Engineer: An aspartate sits among methionines, a proline and leucines on a helical face of our target, bacterial methylmalonyl-CoA mutase. We start with a 67-residue minibinder.

Target: MGMRPLKILIGKPGLDGHDRGAKVIARALTESGIDVFYTGLHQSAADIADHADREAVDAIGLSILSGAHMTTVPMLLDLLSERDLGSLPVFVGGIIPRDDVASLTKLGVAHIFTPGTPVGAVVEWVSDNIRVRS

Starting binder: SEEEEDDAAGGTPAERARRLREAYEQIRKQAPPPQANRIAYRLARKVYGLSPKTARRVRRSVEREFA

Here is the predicted structure of the unmutated complex.
């Protein structure tokens, strides 16, 4: 059997009702041949961890504009670790202060995209850095 | 055993402990104590360069607020 397409979960945690950026990224990844799971708005960290586990995804992308990144991301990483998914890459996009970028990177976030990052650059990074898991 | 606190983690240990406390307070509002405790320890060690002893002290201080 040949390798399957990458599977990526795109989540938008919290109560932020703005999902246009997350949808644009999800569409671009899909157009590049990636199997994308975008489950919509208002996902808790627990919902995201459960979906990632159930679908056996290769990475998780988070779109966070609410300012809750220093609670949601640490909570997600803890839940993934508890499921033996601690090596699952998590990447984050949104408006994140520089000190928090450093903090999330030290915590184990695989990559953080600034709001000005072109959609194509996100797709390229995923293609270059994410590998199919067994 | 406890390790020396990392001076290269940015700011003084007291300043870093305050940042840990602020993050823990927000997490504790959303997560049960066992999860909040694990996250606080991870933040203390990986992000703030603080010892396990300092992390426990911060946790106890925050938990008094939630008592």
């Amino acid at each position: 059997m040949g390798m399957r397409p990458l599977k990526i979960l795109i989540g938008k945690p919290g109560l932020d009702g703005h999902d246009r950026g997350a949808k644009v990224i999800a569409r671009a990844l899909t157009e590049s041949g990636i199997d994308v799971f975008y489950t919509g708005l208002h996902q808790s960290a627990a919902d995201i961890a459960d979906h990632a586990d159930r679908e056996a995804v290769d990475a998780i992308g988070l779109s966070i504009l609410s300012g809750a990144h220093m609670t949601t991301v640490p909570m997600l990483l803890d839940l993934l670790s508890e499921r033996d998914l601690g090596s699952l890459p998590v990447f984050v996009g949104g408006i994140i202060p520089r000190d928090d970028v450093a903090s999330l990177t030290k915590l184990g976030v695989a990559h953080i995209f600034t709001p000005g990052t072109p959609v194509g650059a996100v797709v390229e990074w995923v293609s270059d850095n994410i590998r199919v898991r067994s | 055993s406890e390790e020396e606190e990392d001076d290269a983690a940015g700011g003084t240990p007291a300043e870093r402990a305050r940042r840990l406390r602020e993050a823990y307070e927000q997490i504790r509002k959303q997560a049960p104590p066992p999860q909040a405790n694990r996250i606080a320890y991870r933040l203390a060690r990986k992000v703030y360069g603080l010892s396990p002893k300092t992390a426990r002290r911060v946790r106890r201080s925050v938990e008094r607020e939630f008592a």

What kind of evidence do we have?

Analyst: Every structure and outcome here is a computer prediction, and no binding has been measured. Each round edits the binder and compares it with the parent, the best design so far.

Engineer: First is R42H, in the binder's second helix. The arginine rests against target L107.

Analyst: It underperforms in silico and has no reliable placement on the target. Histidine may lack the reach to cover that leucine.

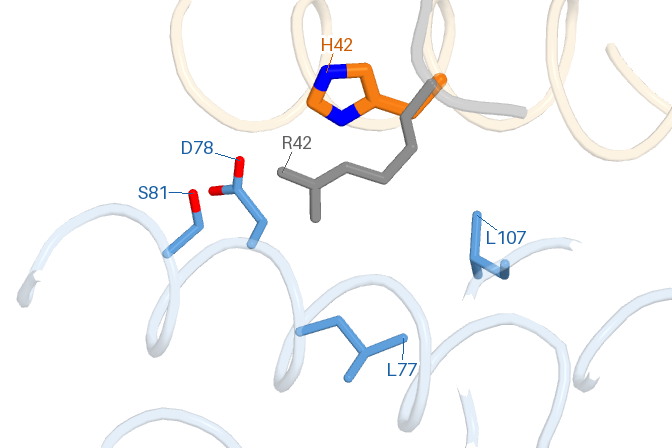
R42H near target L77, D78, S81 and L107, with the old side chain gray, the new one orange and target residues blue. These views use one predicted model apiece and draw its polar contacts as dashes; the description keeps to bonds found in a majority of the models.

Engineer: What about its neighbor, L43M? That leucine also lies against target L107.

Analyst: The modelled interaction gets stronger, and this becomes the parent. Methionine keeps the L107 contact, and its flexible, nonpolar chain may fit the surface more comfortably.

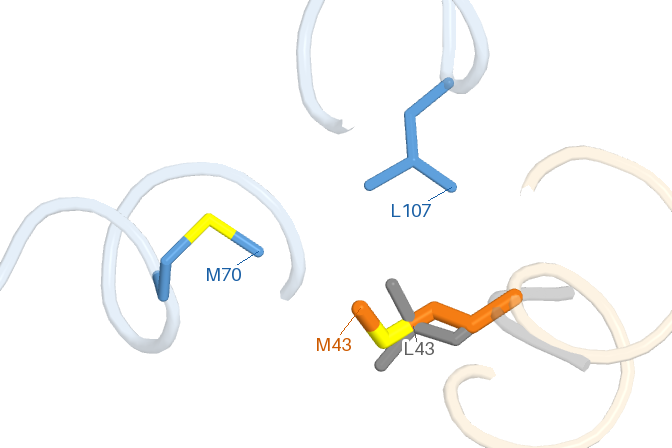
L43M beside target M70 and L107.

Engineer: Next are Q35S and M43Q, both in helix 2. Q35 hydrogen-bonds to target D78, and M43 meets target L107.

Analyst: Predicted affinity is much lower, and the pose is uncertain. Serine may fall short of D78, while glutamine brings a polar group to a greasy patch. Either could be responsible.

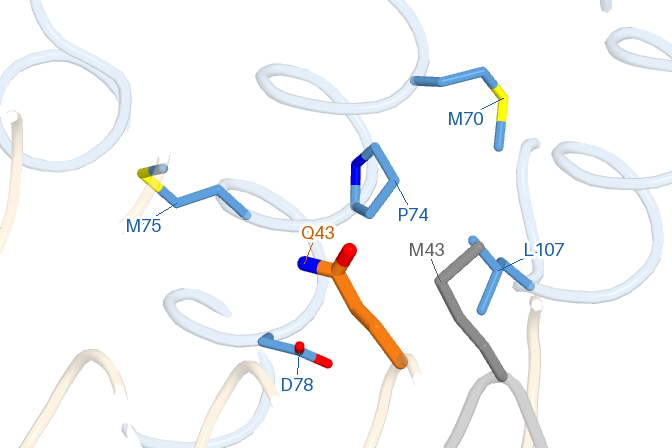
M43Q with target M70, P74, M75, D78 and L107.

Engineer: And K53R, in helix 3, where the lysine makes no consistent target contact?

Analyst: Predicted affinity is essentially unchanged, so the parent stays. Arginine also remains clear of the target.

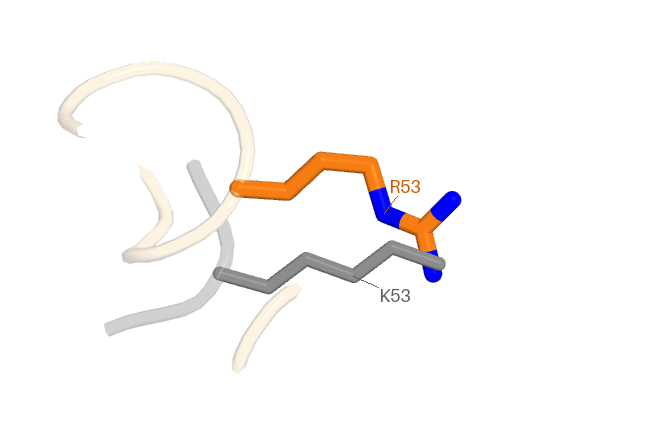
K53R, with no target residue close enough to draw.

Engineer: Now I27R with Q35M. I27, in helix 1, leans on target T71, and Q35 bonds to target D78.

Analyst: The pair underperforms badly in silico, with no dependable pose. Adding charge at a packing contact and removing a hydrogen-bond donor are both plausible costs.

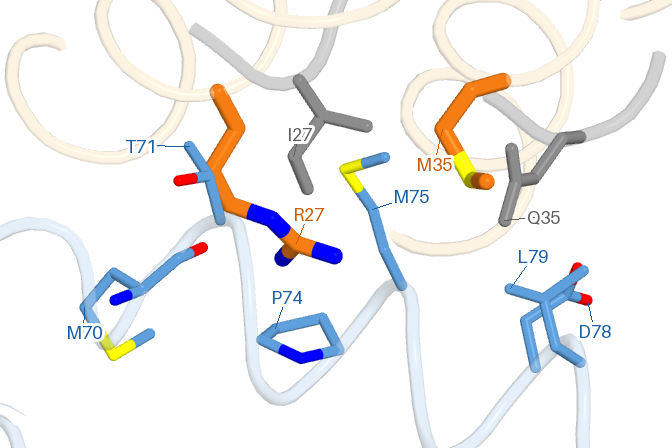
I27R and Q35M laid onto the parent's pose, near target T71, P74, M75 and D78.

Engineer: How about E2Q with V47K? Loop residue E2 has no lasting contact, while V47, in helix 2, sits against target S103 and L107.

Analyst: The modelled interaction gets far weaker, and the binder's placement is unresolved. I suspect the long, charged lysine fits poorly there, though the edits aren't separated.

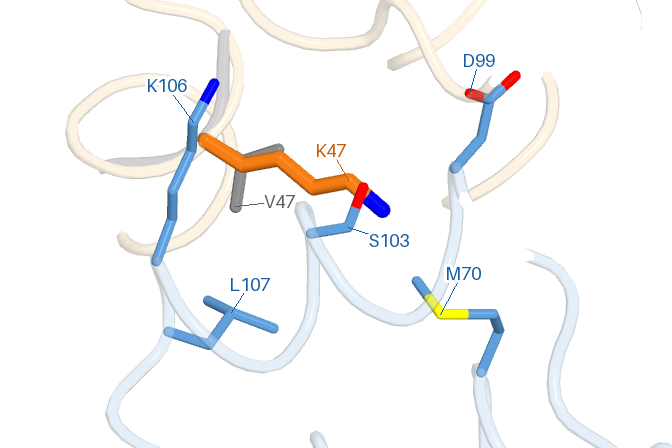
V47K laid onto the parent's pose, near target S103, K106 and L107.

Engineer: Then V47A alone, at that same contact with target S103 and L107?

Analyst: It outperforms the parent by a wide margin in silico and replaces it. Alanine keeps both contacts, and binder R19 now reaches target D99. A smaller side chain that favors helices may let the binder settle closer.

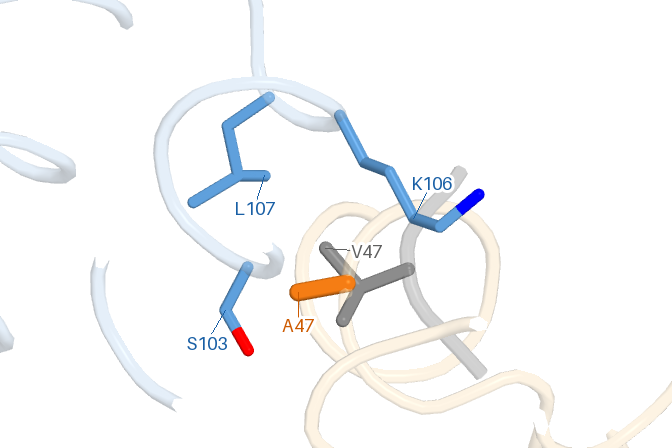
V47A with target S103, K106 and L107.

Engineer: Next is R38K, in helix 2. The arginine forms salt bridges with target D78 and E82 and also lies along E82.

Analyst: Predicted affinity is far lower. Lysine keeps both salt bridges but loses the packing against E82. Charge alone seems insufficient, and arginine's broad, flat guanidinium group may suit the two acids better.

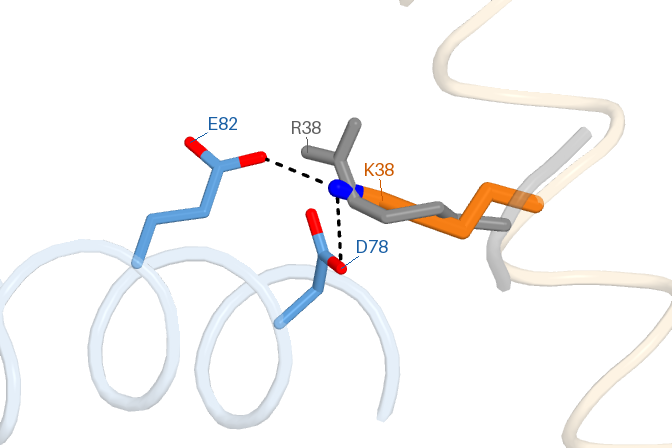
R38K facing target D78 and E82.

Engineer: What does Y48F do? This helix 2 tyrosine only grazes target M70 and S103.

Analyst: The modelled interaction holds about level, and the parent stays. Phenylalanine settles against M70, so the hydroxyl appears dispensable.

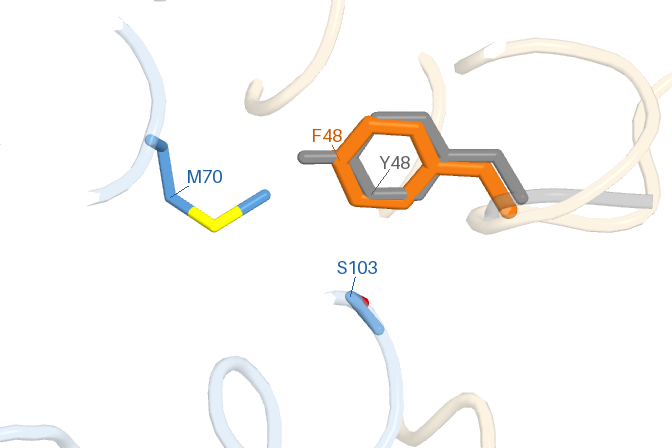
Y48F beside target M70 and S103.

Engineer: And R38E, replacing the arginine that bridges target D78 and E82?

Analyst: It underperforms severely in silico, without a trustworthy pose. A negative side chain facing two acids probably turns attraction into repulsion.

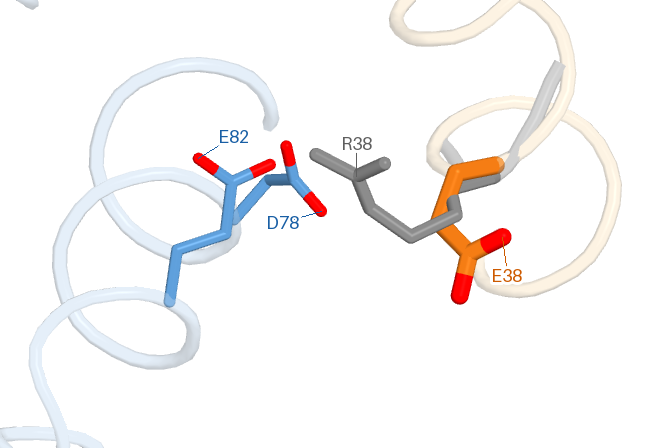
R38E with target D78 and E82.

Engineer: Now Q35H, where the glutamine hydrogen-bonds to target D78.

Analyst: Predicted affinity is lower. Histidine bonds to target E82 instead, and binder R19 loses its contact with target D99. The switch of partner may shift the binder unfavorably.

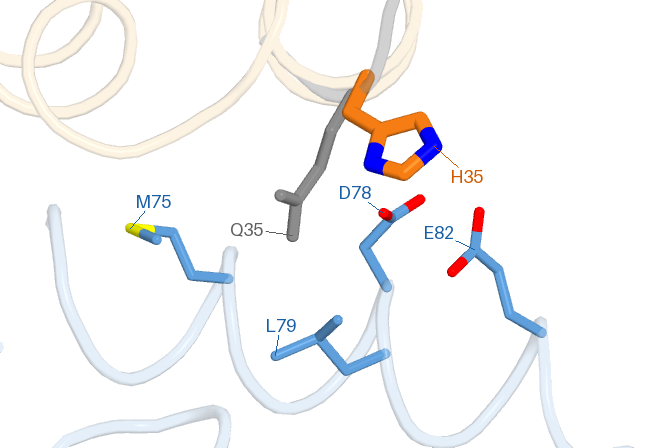
Q35H near target M75, D78, L79 and E82.

Engineer: What about A47P? The alanine nestles against target S103 and L107.

Analyst: The modelled interaction gets much weaker, and no convincing pose emerges. Proline is compact, but it lacks the backbone hydrogen-bond donor a helix uses and probably distorts helix 2.

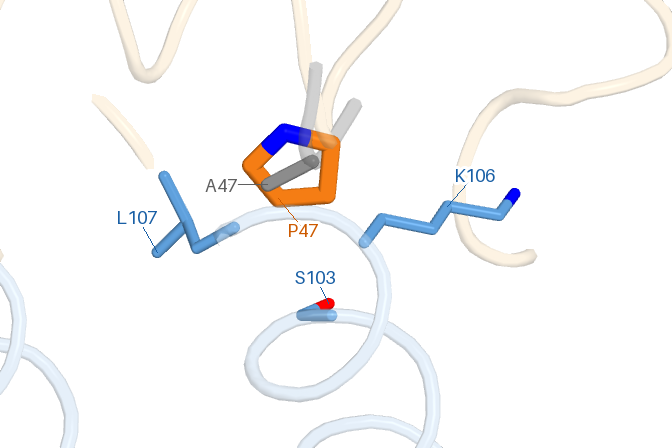
A47P near target S103, K106 and L107.

Engineer: Next come Q35R and R38L. Q35 bonds to target D78, and R38 pairs with both D78 and E82.

Analyst: Predicted affinity is much lower, with the placement in doubt. Leucine cannot make the salt bridges, a likely cost given the other edits at 38. This pair doesn't reveal what R35 does alone.

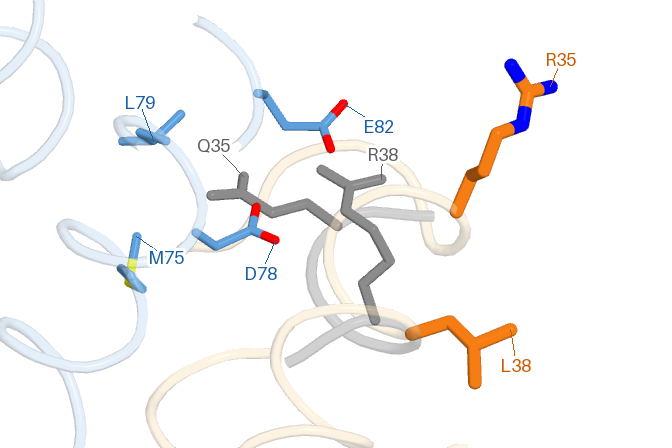
Q35R and R38L laid onto the parent's pose, near target M75, D78, L79 and E82.

Engineer: And A8Q with R38G? A8, in a loop, touches target K106, and R38 engages target D78 and E82.

Analyst: This underperforms heavily in silico and finds no secure pose. Glycine removes the charged side chain and may loosen the helix. Any effect of A8Q can't be separated from that.

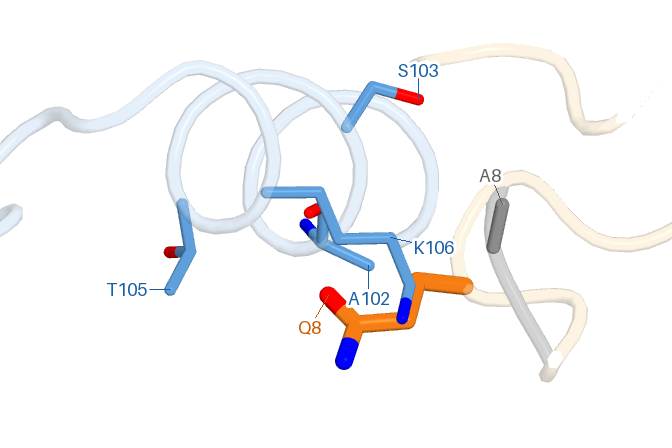
A8Q laid onto the parent's pose, near target A102, S103, T105 and K106.

Engineer: How do A31Q and Y48D fare? Loop residue A31 brushes target M75, and Y48 lightly meets target M70 and S103.

Analyst: The modelled interaction gets far weaker, leaving the pose unclear. Phenylalanine is tolerated at 48, so losing the ring or placing charge beside M70 may be costly. A31Q could contribute too.

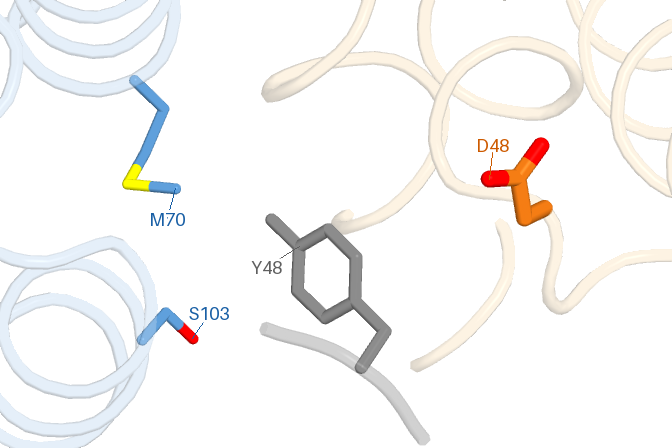
Y48D laid onto the parent's pose, near target M70 and S103.

Engineer: Now I27L with K46Y. I27 contacts target T71 and M75, while K46, in helix 2, skims target K106 and L107.

Analyst: Predicted affinity is far lower, and the binder has no well-defined position. Leucine branches differently and tyrosine adds a bulky ring, but the contacts don't show which matters.

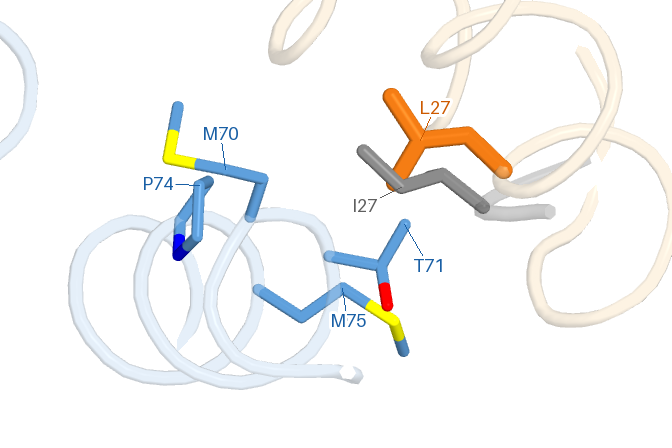
I27L with target M70, T71, P74 and M75.

Engineer: What about P34E with Q35R? P34, in helix 2, has no regular target contact, and Q35 hydrogen-bonds to target D78.

Analyst: The pair outperforms the parent in silico and is carried forward. R35 forms salt bridges with target D78 and E82, this time with R38 still present, while E34 makes no stable contact. A second positive charge plausibly suits those acids, but E34 could help through the helix, so the credit stays with the pair.

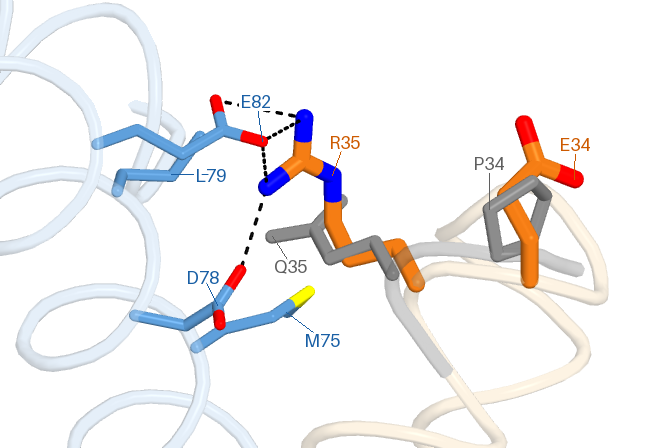
Q35R and P34E near target M75, D78, L79 and E82.

Engineer: And G10Y? This loop glycine scarcely reaches target D99.

Analyst: It performs about the same in silico, so the parent stays. Tyrosine lies against D99, but the added contact brings no clear predicted gain.

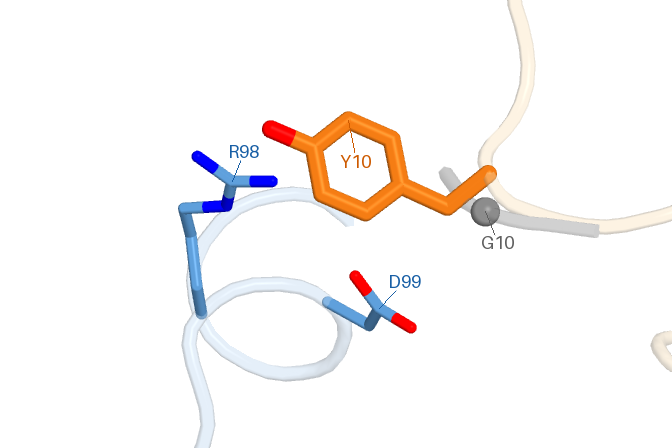
G10Y beside target R98 and D99.

Engineer: Which design comes out best overall?

Analyst: The one carrying P34E, Q35R, L43M and V47A. Its predicted affinity is far higher than the starting binder's, and its interface is modelled with confidence.

Final binder: SEEEEDDAAGGTPAERARRLREAYEQIRKQAPPERANRIAYRMARKAYGLSPKTARRVRRSVEREFA

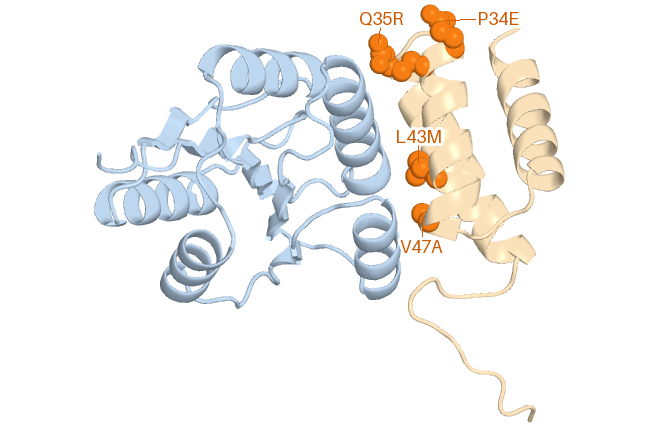
The final complex, with the target pale blue, the binder pale orange and side chains that differ from the start as orange spheres.

Engineer: So what does this target want from a binder?

Analyst: The predictions favor a helix that offers arginines to the acids and well-fitted nonpolar side chains to the surface beside them. Binder R38 and R35 pair with target D78 and E82. R38 has the firmest support, since even lysine underperforms in silico, whereas R35 helps only as tested alongside E34.

Further along, binder I39 covers target P74, M75 and D78, and flexible M43 meets P74 and L107. Binder R42 lies against target L107 and hydrogen-bonds to its backbone, and a small alanine is favored at 47, facing target S103 and L107. From helix 1, Q26, I27 and Q30 cover target T71 and M75, while R19 forms a salt bridge with target D99. Apart from I27, those helix 1 residues are untested by edits, as is I39.

The predictions argue against replacing R38, histidine at 35 or 42, and proline at 47. Less certainly, because those edits come in pairs, they disfavor charge at 27, 47 or 48 and a polar side chain at 43.